The target was RsfS, a ribosomal silencing factor from Bacteroidota. Its binding site spanned strands bearing aromatic and aliphatic side chains, neighboring loops with several acidic residues, and a helical stretch.

Target sequence: MKSTLVRQDSDKLADVVVRGMQEKKAADIVVLNLKELKNAVADYFIICSASSDTQIEAIARSVEEEVEKLTGQNPWQTEGRMNREWVLLDYVDVVVHVFLRDRRQFYALEELWGDAEITHVAEEETPAAVK

The starting design, a 74-residue minibinder with two helices: ERERERKRERHIKLRPLLIEMMKAAIQYDKIYRSSDDEEEKKKIKKGPKKAMKKYKRRIDAAAEALIAAEEAEQ

A model of the two together, with the target as the first chain:
Amino acid sequence: MKSTLVRQDSDKLADVVVRGMQEKKAADIVVLNLKELKNAVADYFIICSASSDTQIEAIARSVEEEVEKLTGQNPWQTEGRMNREWVLLDYVDVVVHVFLRDRRQFYALEELWGDAEITHVAEEETPAAVK
Amino acid sequence: ERERERKRERHIKLRPLLIEMMKAAIQYDKIYRSSDDEEEKKKIKKGPKKAMKKYKRRIDAAAEALIAAEEAEQ
């Protein structure tokens, strides 16, 4: 009960991941909030698309750099770096997925957790620096 | 707090199934793309999603079992 009033470490980590993705112009960034699901394998999945294998690596590195800079964390593990069609960065409570654009719909990862609260970051509701 | 630690441990325990799901889906996609036979491609076209759904059910079952075990200890 008290934890619902305090922002969790995974909430901040998710925001930082999104910043890293945006820095390298990742497309179609979605945040799946899994915390209310009983079958949750993580607190968040953060998913985006890249247009090339080069951009996949650039996005993955940007996320790693931003997370380390702002939270001191490095991934617990990573997968898919050699194939560069689906890269997974594992921060335990937050799992980052970078897909090659053409392959993302083939896997349709977010459909499996369709019960999740979904936020599409390309929305106008991204925090704007008004000042 | 203890609930956050249990949740984190549960995420760690479930993670191998998520990784297996990813690897299985990639393997099906690789086979699909390497096939020259259009009839075989039609048969394996849904392979990645089917594999992922199978692992999702395994993840759900494992999560339910872990949660039930934790509740029995309380």

Binder helix 1 ran from target D43 and D93, across W76 and W86, to F106 and Y107, while helix 2 passed target L112, W113 and N39. Every structure here, like every gain, loss or tie, was computed rather than measured. Each variant applied one or two swaps to the best design so far.

## Position 45

Swapping K to T at position 45 was predicted to leave binding about unchanged. Both side chains only grazed target F106 from helix 2, so there was probably little to lose. K45 stayed.

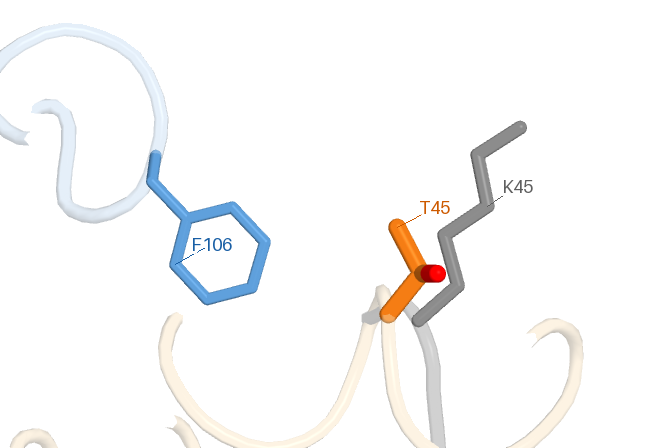
K to T at position 45 beside target F106, with the old side chain gray, the new one orange and the target blue. Only one of the repeated predictions is pictured each time, with dashes for its possible hydrogen bonds; the text follows the consensus of the predictions, so the two can differ.

## Positions 18 and 25

For L to K at position 18 with A to L at position 25, the computed verdict was a large loss. On helix 1, K18 kept target F45 and reached V95, while L25 added target W86. Binder R15 lost its hydrogen bonds to the target backbone. A charge among hydrophobic residues or crowding by leucine could have been responsible, and both swaps were dropped.

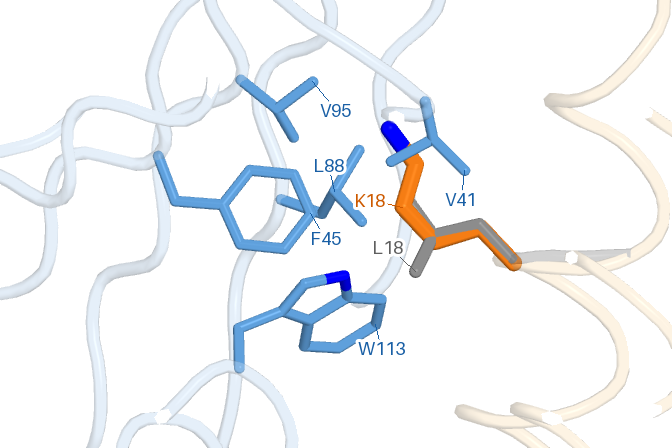
L to K at position 18, near target F45, V95 and W113.

## Positions 49 and 52

Carrying K to G at position 49 and M to K at position 52, the modelled complex appeared less stable. M52 on helix 2 had nestled among target W86, Y107, L109 and L112. Lysine made backbone hydrogen bonds but left W86 and L109, and its charge probably suited this hydrophobic patch poorly. Glycine may also have loosened the helix. Neither was kept.

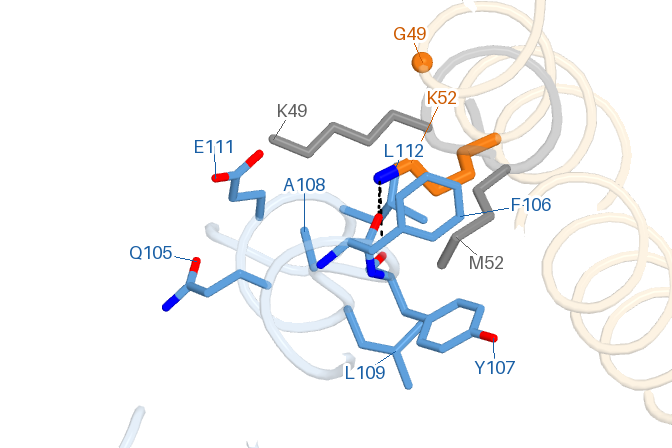
M to K at position 52 and K to G at position 49, near target F106, Y107 and L112.

## Positions 11 and 22

With H to Y at position 11 and M to R at position 22, engagement was expected to improve. Y11 covered more of the target's loops, adding A40, D43 and V92, and hydrogen-bonded to D43 instead of D93. R22 retained methionine's contacts with target E79, W86 and L88 and added a hydrogen bond to the W86 backbone. Either could have helped, and both were carried forward.

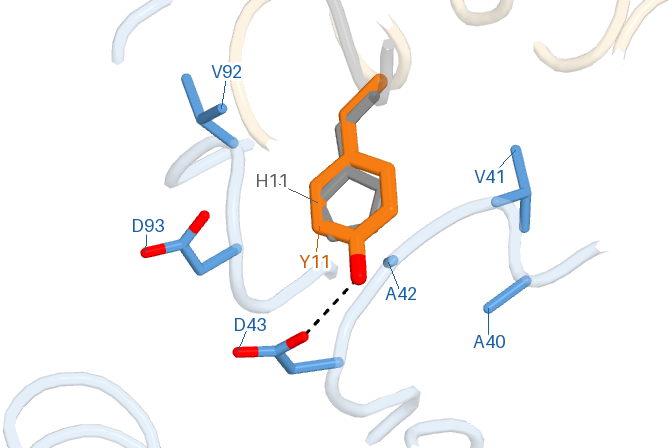
H to Y at position 11, among target A40 through D43, V92 and D93.

## Position 12

The swap of I to V at position 12 left predicted binding much as it was. The shorter side chain lost target V92 but still rested against W76, suggesting that the V92 contact mattered little. I12 remained.

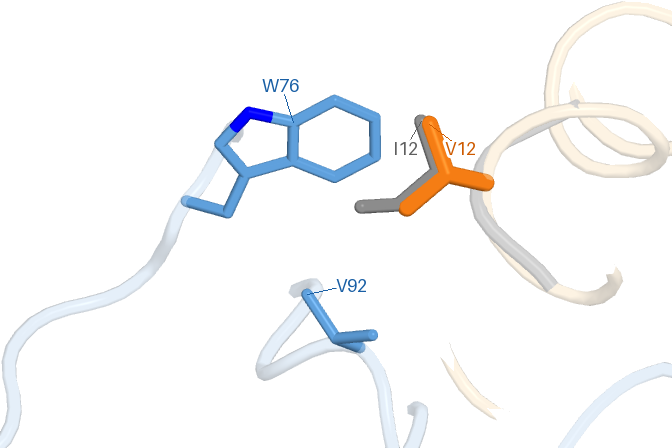
I to V at position 12, beside target W76 and V92.

## Position 56

Against the best design so far, K to R at position 56 was predicted to bind about equally well. Arginine kept target L112 and W113, adding a backbone hydrogen bond to L112 and a salt bridge to D115. Packing lost elsewhere may have offset these, and K56 stayed.

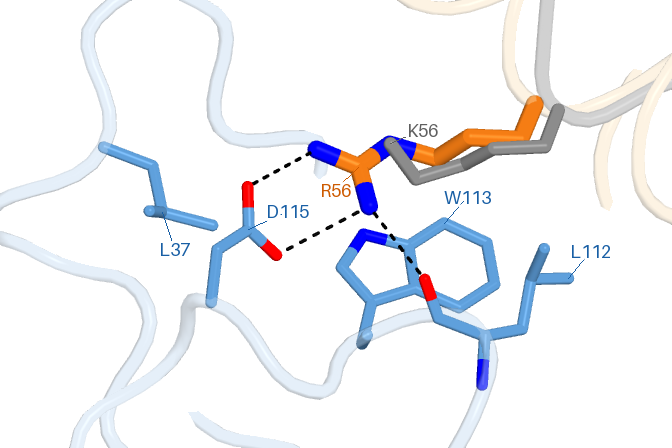
K to R at position 56, near target L112, W113 and D115.

## Position 64

For E to L at position 64, the computed verdict was neutral. Late in helix 2, leucine lay against target K38 and N39, where glutamate had only brushed N39. These polar neighbors probably offered a hydrophobic side chain little reward, and the swap was set aside.

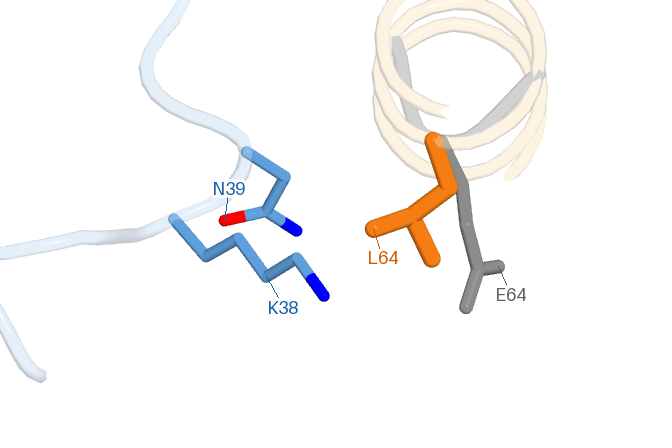
E to L at position 64, beside target K38 and N39.

## Positions 14 and 56

With L to F at position 14 and K to A at position 56, the modelled complex looked far less stable. F14 lost leucine's contact with target V41, and alanine gave up most of lysine's packing against target L112 and W113. Binder I59 also left W113. Both helices thus shed hydrophobic contact, a plausible cause, and the pair was rejected.

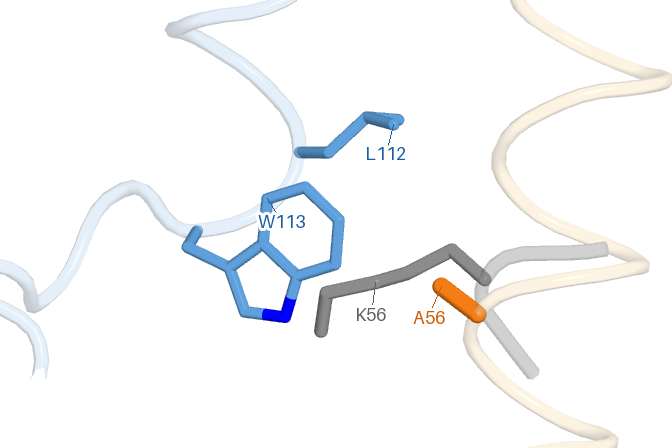
K to A at position 56, near target L112 and W113.

## Positions 15 and 18

Taking on R to M at position 15 and L to Y at position 18 was expected to impair engagement. Methionine could not reproduce arginine's salt bridge to target D90 or its hydrogen bonds to the V41 and V92 backbone. Y18 gained target L88, W113 and a hydrogen bond to H97, apparently without compensating. Neither swap was retained.

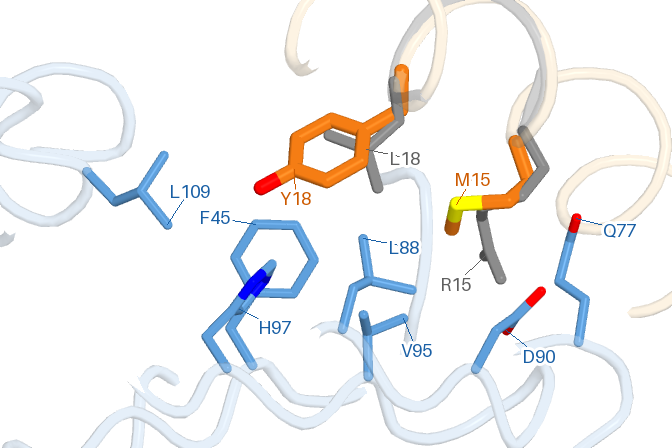
R to M at position 15 and L to Y at position 18, near target F45, D90 and H97.

## Positions 11 and 49

Together, Y to I at position 11 and K to P at position 49 left predicted binding about the same. I11 lost the hydrogen bond to target D43 but kept V41, A42 and V92. P49 met target F106 and Y107 in place of A108. New packing, including by binder L18, may have balanced the losses. The pair was not adopted.

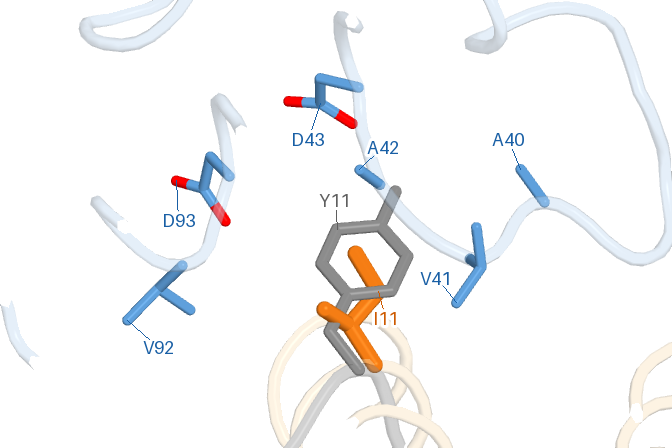
Y to I at position 11, near target V41, A42, D43 and V92.

## Positions 26 and 52

Swapping I to Q at position 26 and M to K at position 52 was predicted to give a far poorer binder. Both positions lost target W86, and K52 again lost L109. This second setback with K52 suggested that the patch disfavored charge, although lysine was never tested alone. Both swaps were discarded.

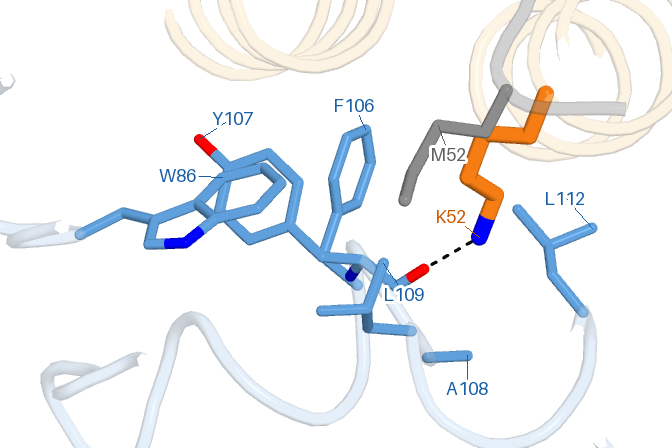
M to K at position 52, near target W86, Y107, L109 and L112.

## Position 33

For R to Q at position 33, the computed verdict was a gain. Late in helix 1, arginine had paired with target E85 but sat close to the positive R103. Glutamine hydrogen-bonded to E85 and still lay against R103, so removing the repulsion probably outweighed losing the salt bridge. Q33 joined the best design so far.

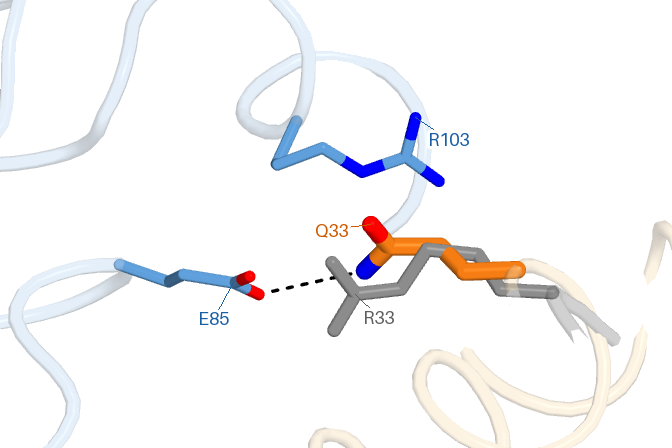
R to Q at position 33, beside target E85 and R103.

## Positions 11 and 60

Carrying Y to H at position 11 and D to A at position 60, the modelled complex appeared much less stable. Histidine let go of target D43 and D93, bonding instead to D90 and the V41 and V92 backbone, while alanine scarcely reached target N39. Binder R4 and R8 lost their salt bridges too. The cost could not be assigned to one swap, and neither was kept.

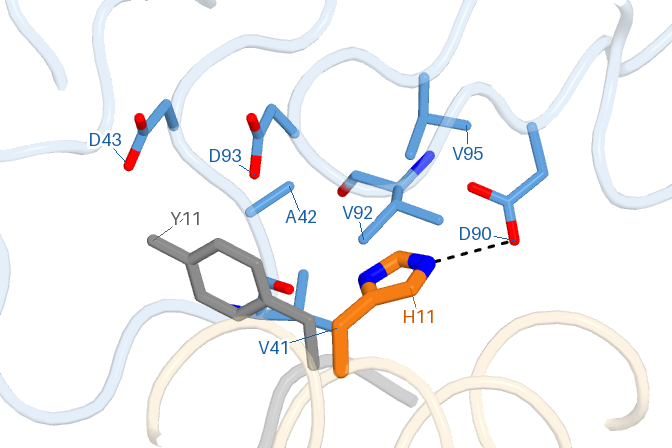
Y to H at position 11, near target V41, D43, D90 and V92.

## Positions 8 and 22

With R to M at position 8 and R to K at position 22, engagement was expected to be preserved. M8 still touched target V92 but lacked the salt bridge to D93. K22 kept arginine's contacts and gained a salt bridge to target E79, perhaps an even trade. Both arginines stayed.

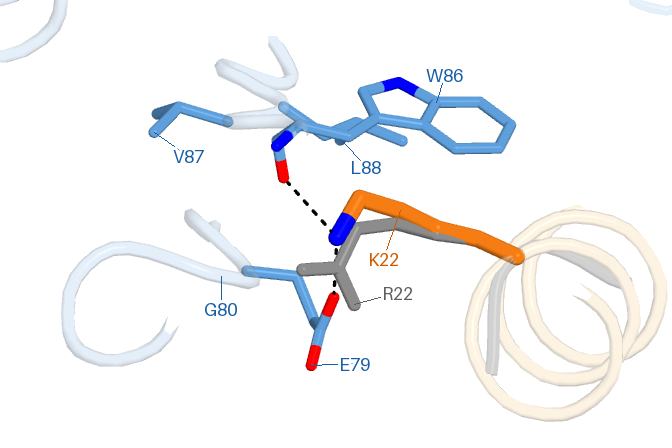
R to K at position 22, near target E79, W86 and L88.

## Positions 48 and 52

Combining P to M at position 48 with M to V at position 52 strengthened predicted binding. M48 lay against target F106 as well as Y107, and replacing proline may have steadied helix 2. V52 kept only target L112 but, unlike lysine, remained nonpolar. Binder L18 and M21 gained target W113 and L112, respectively. The swaps were carried forward together, their separate effects unknown.

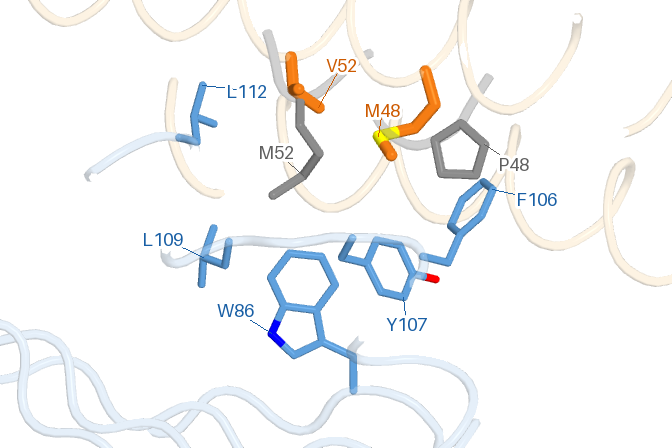
M to V at position 52 and P to M at position 48, near target F106, Y107 and L112.

## Positions 8 and 67

Against the best design so far, R to F at position 8 with I to W at position 67 was predicted to bind more weakly. F8 kept target V92 and added target R7, while W67 made no lasting contact where isoleucine had skimmed target K38 and N39. These contacts did not clearly explain the loss. Both swaps were dropped.

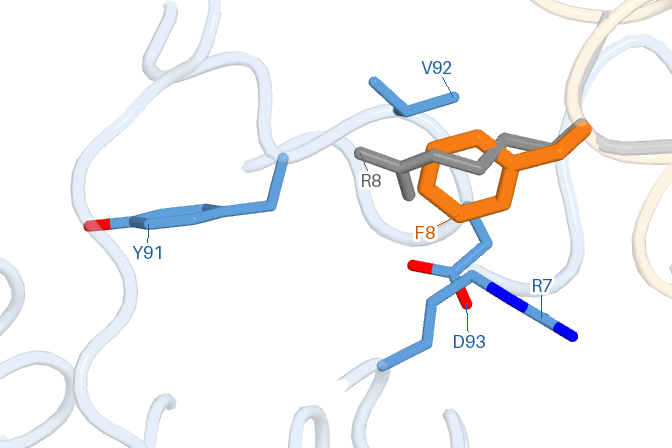
R to F at position 8, near target R7, V92 and D93.

## What the target wanted

The best design overall: ERERERKRERYIKLRPLLIEMRKAAIQYDKIYQSSDDEEEKKKIKKGMKKAVKKYKRRIDAAAEALIAAEEAEQ

It carried Y11, R22, Q33, M48 and V52, and was predicted to bind far better than the start, with a confidently modelled interface.

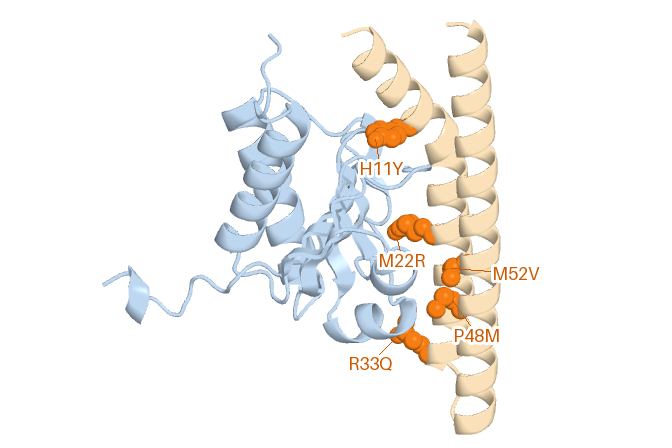
The final complex, with the target pale blue, the binder pale orange and side chains that differ from the start as orange spheres.

On helix 1, the predictions favored R15 against target D90 and the nearby backbone, with tyrosine or possibly isoleucine at position 11 covering the loops. Position 22 suited a long, positive side chain reaching target E79 and the W86 backbone. Position 33 suited a neutral hydrogen-bonding group beside target E85 and R103, the only gain traced to a single swap.

Elsewhere, the predictions favored nonpolar side chains at binder positions 14, 18, 26, 48 and 52, and lysine or arginine at 56 lying along target L112 and W113. With the caution that the evidence came from paired swaps, they argued against lysine at 18 or 52, removing R15, or trimming position 56 to alanine. Extra contacts alone, as at position 64, did not ensure better predicted binding.